# Side-chain substitutions in a minibinder for a DUF1122 protein

The starting design is a 76-residue, three-helix minibinder that lies across the strands and loops of a DUF1122 domain-containing protein from an Actinomycetes bacterium. All structures and outcomes here are model predictions, not experimental results.

Target: MRFLERRPGRAAGEARVVIADDRGAPVAHGLWFSGRPGRGLRPWADLVVTDHAVIADVVSELGPGGSIMVAYGGDETERALRRRVPPPATPLGLVLLEAGCRWFKDWYYPEGGREGGTKLQGTIPLDASRRVRAEAALAEEIDRFLEASPRPEDRGRARAALEILGRAGQRR

Starting binder: SLEDEIIELKNMLASLDLDDKKAVKKLFKKYKKFMKKVKRMEKNADKNPEDAAALKEYGRDINALPFFMDLVKDEL

Folding the sequences together gives this model.
């Protein structure tokens, strides 16, 4: 990936970005918050992404402790989240999990409220200790979800998510 | 203005030192005050088209602020 644009936003540390894939095609755009060294906030990105393949590169660029918010809506990710599927077992959430995110939050702003869209947040663990705890909590949540006999398509993604979490644990 | 207040909150976040308890406290106080203003604007939106338009225009920024505040809480 590379930045086609990275212009100062209206706030300090904020940039307006356009991100391209390796072919130079624009695949994401939004805001990038560079963070502050030391005891400041970690980097953060709020993106509309048209090709989810770029998410792994974005997560790598953000680094440990970083967060990515990805707009979703009118798709299977939204439908799965409304069915209470654990975020990492949704289509978008599985991509975020594969990329290295281990904490997830659904920012849902339904029609008729403030404009701002609906976003799935993934956060990258700051260190190995936080990663291990987050992975255990996610695996337990997904196991409980699978025990409730969910839809076949939701089961498939949930098992893929557990497989990812199992591989991450083996890298020790 | 709504935009100016959002920019001020974002600037406070950009310069925040999580070990500076006074700065963290000031940030949360300003955030809570801002969100109360937003709630009042939402209640009056049907009667005030300018406020309704501003809420719509800056809705994405407003909806991101609780996320930033949660990040601050998680890092404390």
């Amino acid at each position: 990936m590379r930045f086609l644009e990275r212009r100062p936003g209206r706030a300090a540390g904020e940039a307006r970005v356009v991100i391209a894939d390796d072919r130079g095609a624009p695949v994401a755009h939004g805001l990038w918050f560079s963070g502050r060294p030391g005891r400041g906030l970690r980097p953060w990105a709020d993106l509309v992404v048209t090709d989810h393949a770029v998410i792994a590169d974005v997560v790598s660029e953000l680094g440990p402790g970083g967060s990515i918010m990805v707009a979703y809506g009118g798709d299977e990710t939204e439908r799965a989240l409304r069915r209470r599927v654990p975020p990492p077992a949704t289509p978008l959430g599985l991509v975020l999990l594969e990329a290295g995110c281990r904490w997830f939050k659904d920012w849902y702003y339904p029609e008729g409220g403030r404009e701002g869209g609906t976003k799935l947040q993934g956060t990258i663990p700051l260190d190995a200790s936080r990663r291990v705890r987050a992975e255990a909590a996610l695996a337990e949540e997904i196991d409980r979800f699978l025990e409730a006999s969910p839809r076949p398509e939701d089961r498939g993604r949930a098992r893929a998510a557990l497989e990812i979490l199992g591989r991450a644990g083996q890298r020790r | 203005s709504l935009e100016d207040e959002i920019i001020e909150l974002k600037n406070m976040l950009a310069s925040l030192d999580l070990d500076d308890k006074k700065a963290v406290k000031k940030l949360f106080k300003k955030y809570k005050k801002f969100m109360k203003k937003v709630k009042r604007m939402e209640k009056n939106a049907d009667k005030n088209p300018e406020d309704a338009a501003a809420l719509k225009e800056y809705g994405r920024d407003i909806n991101a602020l609780p996320f930033f505040m949660d990040l601050v809480k998680d890092e404390l």

Helix 1 and the following loop run along the target's R10–A12 and R36–L41 loops. Helix 2 meets target R114, while helix 3 covers strand residues including target W44 and W107. Each mutant alters the parent sequence, meaning the best binder so far.

## D19S+D61I+N63Q

Could D19S+D61I+N63Q give the binder a tighter hold?

Prediction: No, a far looser one. In the parent sequence, D19 forms a salt bridge with target R39, D61 grazes target L31, and N63 meets target Y109 and R114. The mutant cannot be placed reliably, and no single substitution can be blamed.

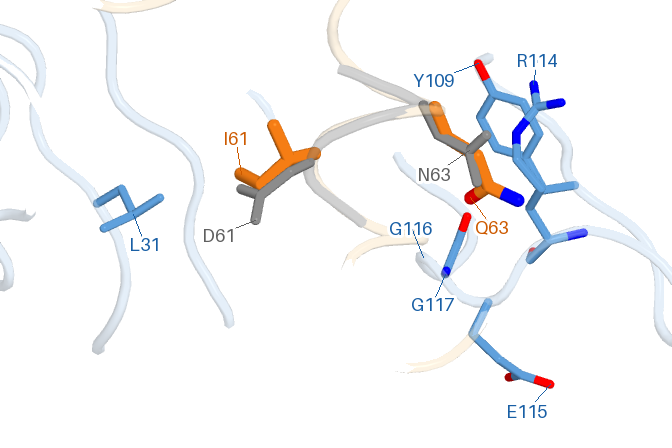
N63Q and D61I, overlaid on the parent's pose near target L31, Y109 and R114, with old side chains gray, new ones orange and target residues blue. These views use one predicted model apiece and draw its polar contacts as dashes; only those that persist from model to model count as bonds in the text.

## P66G

Does P66G make the binder less sticky?

Prediction: No, about equally sticky. P66 in helix 3 rests against target W107, which glycine hardly reaches. That contact appears dispensable.

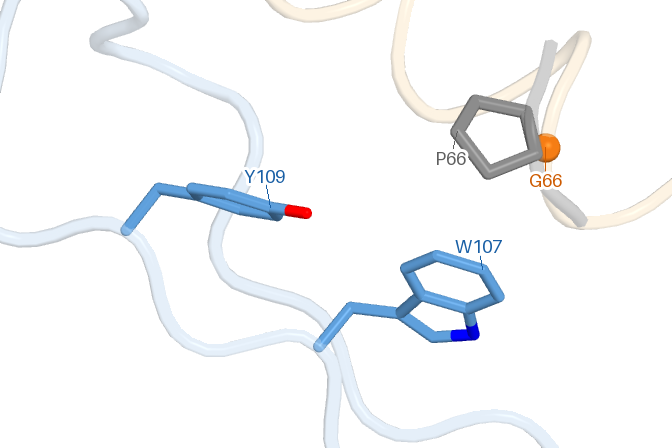
P66G beside target W107 and Y109.

## D70N

True or false: D70N would outperform the parent sequence.

Prediction: False, they would roughly tie. Neutral asparagine loses helix 3's salt bridge to target K105 and only brushes target W103 and Q121. Binder L55 gains contact with target R114, possibly compensating.

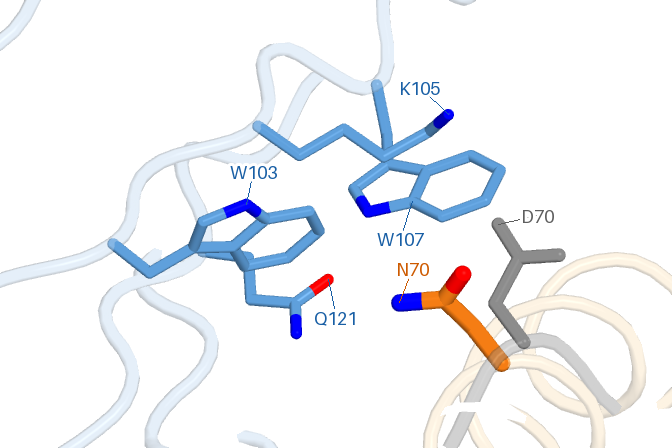
D70N near target W103, K105 and Q121.

## F67L

Is F67L likely to strengthen binding?

Prediction: No, it is probably neutral. F67 in helix 3 nestles among target W44, S67, M69, W107 and Q121. Leucine retains M69 and W107, suggesting that a smaller hydrophobic group suffices.

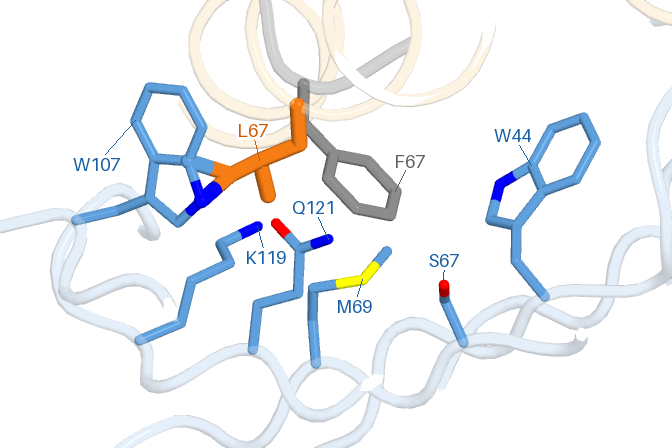
F67L among target W44, M69 and W107.

## K10M+L18D+N63Y

What is the verdict on K10M+L18D+N63Y?

Prediction: Unfavorable; binding falls sharply. Originally, binder K10 pairs with target E14, binder L18 lies against target R39, and binder N63 meets target Y109. Methionine cannot form K10's salt bridge, but without a trustworthy mutant pose, the cause remains open.

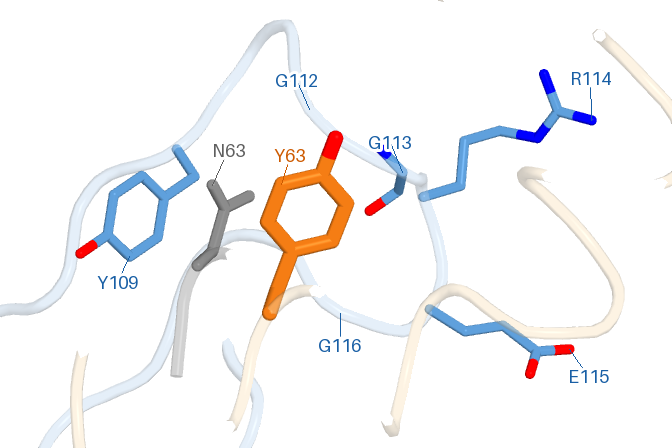
N63Y near target Y109 and R114.

## N63F+P66G+F67Y

Could N63F+P66G+F67Y tighten the binder's hold?

Prediction: No, the hold loosens. On helix 3, F63 spreads against target W107, Y109 and the R114 loop, but its ring cannot reproduce asparagine's hydrogen bond. Binder G66 leaves target W107, and binder Y67 keeps only target W107 and Q121. Since P66G alone is tolerated, suspicion falls on the other substitutions or the combination.

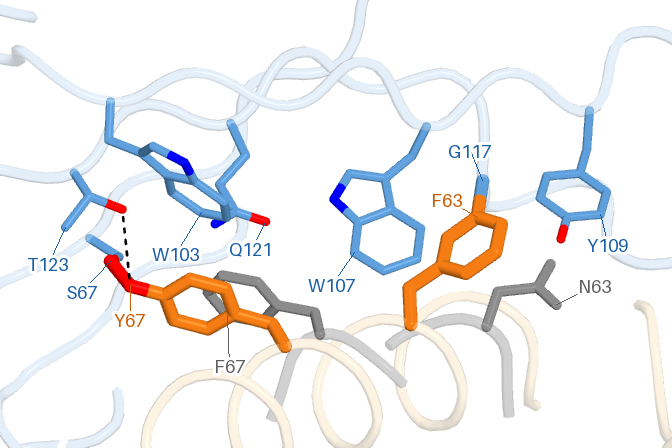
N63F and F67Y with target W107, Y109 and Q121.

## A14S+E42S+N63Y

With A14S+E42S+N63Y, does the binder become less sticky?

Prediction: No, it stays about as sticky. Binder S42 loses the salt bridge to target R114, and binder Y63 trades its predecessor's hydrogen bond for packing along that loop. Meanwhile, binder S14 hydrogen-bonds to target A12's backbone, and binder R60 pairs with target E115. Gains may offset losses.

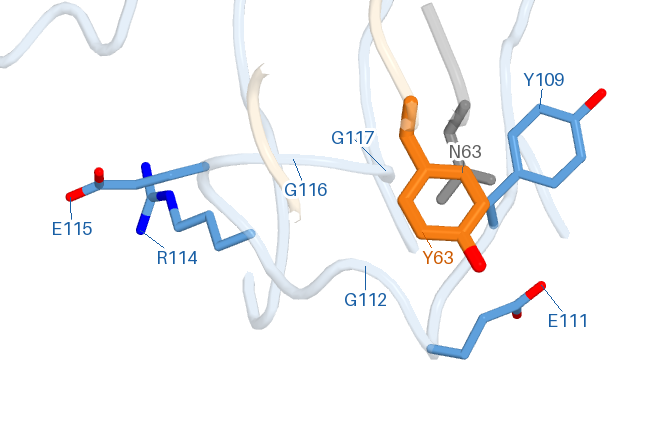
N63Y beside target Y109, E111 and G112.

## R60L

True or false: R60L would bind better than the parent sequence.

Prediction: False, it would underperform. R60 in helix 3 makes a salt bridge with target D46 and a backbone hydrogen bond with target E115. Leucine merely skims both. Arginine seems useful here despite the like charge of nearby target K119.

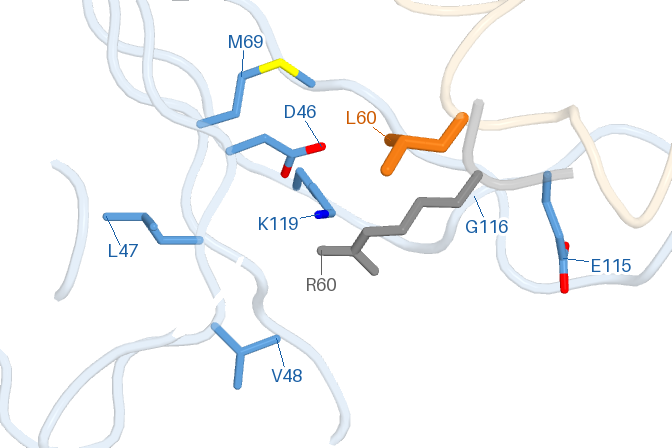
R60L near target D46, E115 and K119.

## L71F

Is stronger binding likely with L71F?

Prediction: No, it probably weakens. L71 in helix 3 sits against target W44. Phenylalanine meets target L41 and R42 instead, and binder V72 loses its own contact with L41. The ring may be too bulky for leucine's spot.

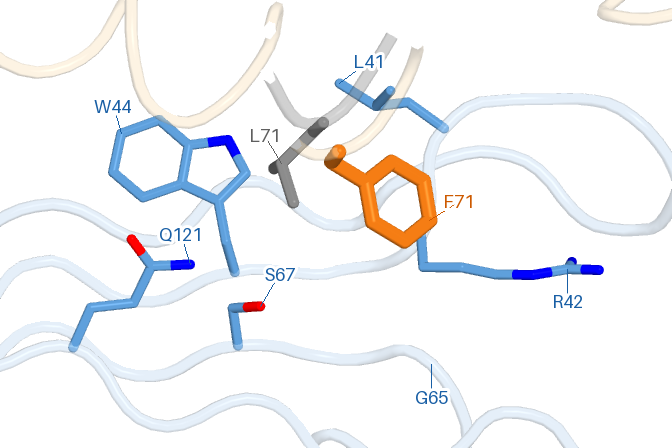
L71F with target L41, R42 and W44.

## F68A

What verdict does F68A earn?

Prediction: Favorable; binding rises greatly. F68 in helix 3 presses against target F33 and W44, whereas alanine only grazes target L41. Elsewhere, binder L55 and R60 gain contacts with target R114 and L31 respectively, and binder K56 forms a backbone hydrogen bond with target G113. Removing the ring plausibly lets the helix settle better. This mutant becomes the parent sequence.

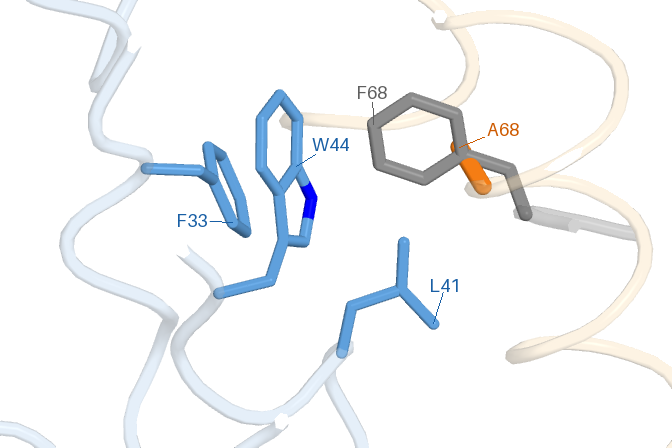
F68A beside target F33, L41 and W44.

## S15P+L16F+Y58W

Could S15P+L16F+Y58W produce a tighter hold?

Prediction: No, a much looser one. In the parent sequence, the S15 and L16 backbones hydrogen-bond to target R36, and Y58 leans on target R10. Proline might distort the end of helix 1, but the mutant has no dependable pose to check this against.

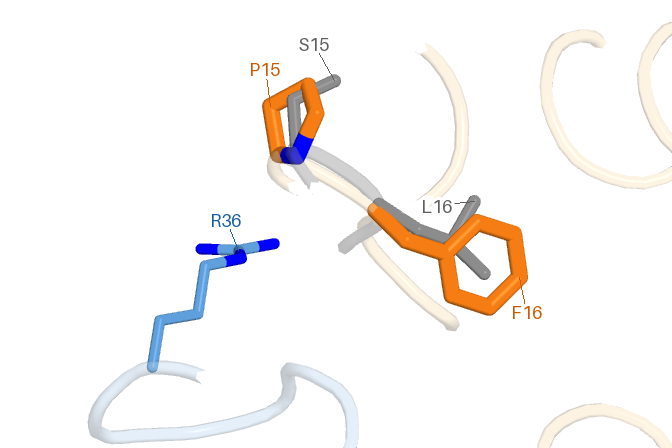
S15P and L16F near target R36.

## L18Y

Is the binder less sticky with L18Y?

Prediction: Yes, far less sticky. The binder's loop residue L18 holds target R39 through packing and a backbone hydrogen bond. Tyrosine engages target G40 instead, while helix 1 loses contacts with target A11, A12 and R36. The larger side chain may shift this whole edge.

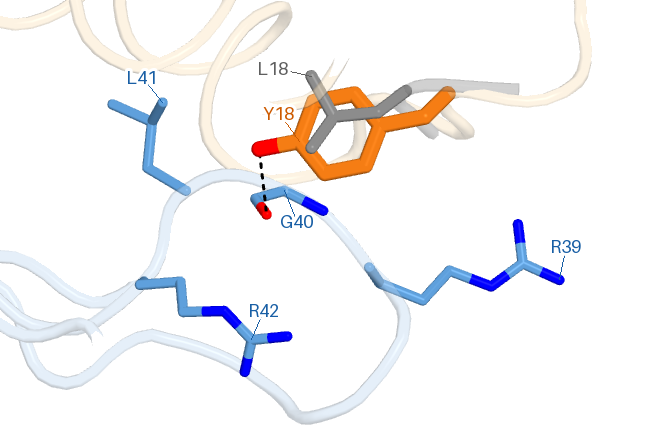
L18Y alongside target R39 and G40.

## I7V

True or false: I7V would beat the parent sequence at binding.

Prediction: False, they would be about level. Both side chains reach from helix 1 to target R10, so isoleucine's extra carbon seems unnecessary.

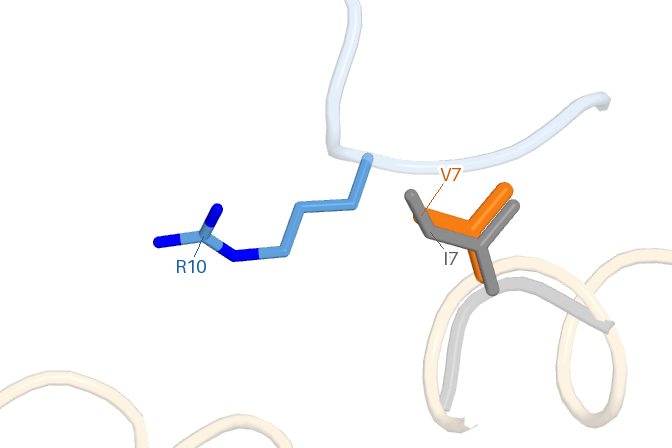
I7V next to target R10.

## N63G

Is N63G likely to improve binding?

Prediction: No, it probably weakens it. Binder N63 rests on target Y109 and hydrogen-bonds with target Y109, R114 and E115. Glycine gives these up, and binder V38 and L55 also lose target R114. Asparagine appears to help secure that loop.

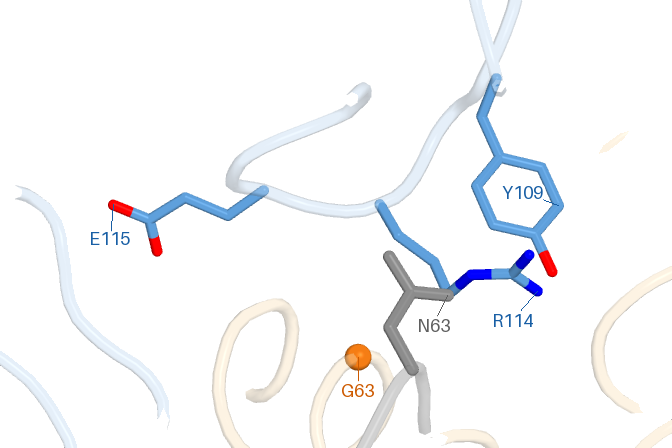
N63G with target Y109, R114 and E115.

## N48S+A64V+P66G

How should N48S+A64V+P66G be judged?

Prediction: Favorable; binding goes up. In helix 3, A64 scarcely reaches target L31 and W44, whereas valine packs against W44. The binder's loop position 48 makes no lasting contact either way, and its G66 largely releases target W107. Valine may use space freed by F68A, though no mutant isolates its effect. All three substitutions are kept.

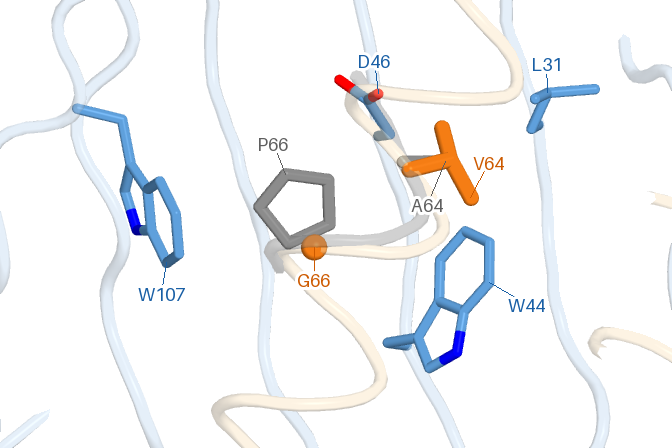
A64V and P66G near target W44 and W107.

## The final design: N48S+A64V+P66G+F68A

The best design carries these four substitutions. It is predicted to bind far better than the start, with a confidently modelled interface.

Final binder: SLEDEIIELKNMLASLDLDDKKAVKKLFKKYKKFMKKVKRMEKNADKSPEDAAALKEYGRDINVLGFAMDLVKDEL

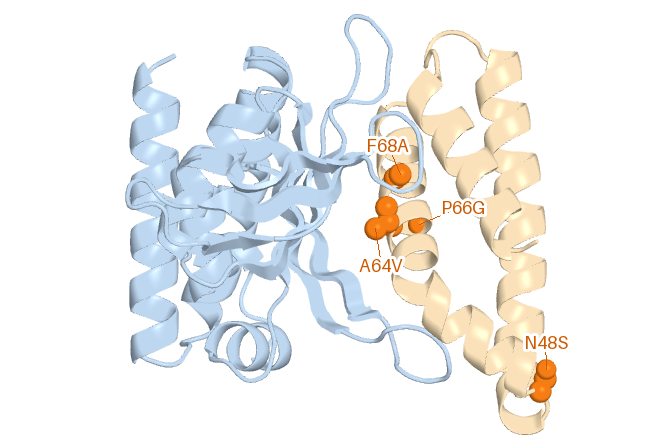
The final complex, with the target pale blue, the binder pale orange and the substituted side chains as orange spheres.

## What this target wants

The predictions favor carefully sized hydrophobic groups on helix 3, over the strands bearing target W44 and W107: alanine at 68, leucine at 71, and phenylalanine or leucine at 67. Valine fits at 64, though it is tested only in combination.

Around that patch, they favor binder R60 for its pairing with target D46, and a hydrogen-bonding asparagine at 63, where tyrosine is tolerated in one combination. The binder's first loop does best keeping L18 and its backbone bonds to target R36 and R39.

I7V, P66G and D70N each make little predicted difference. The models argue against aromatic rings in place of L18 or L71, phenylalanine at 68, leucine at 60 and glycine at 63.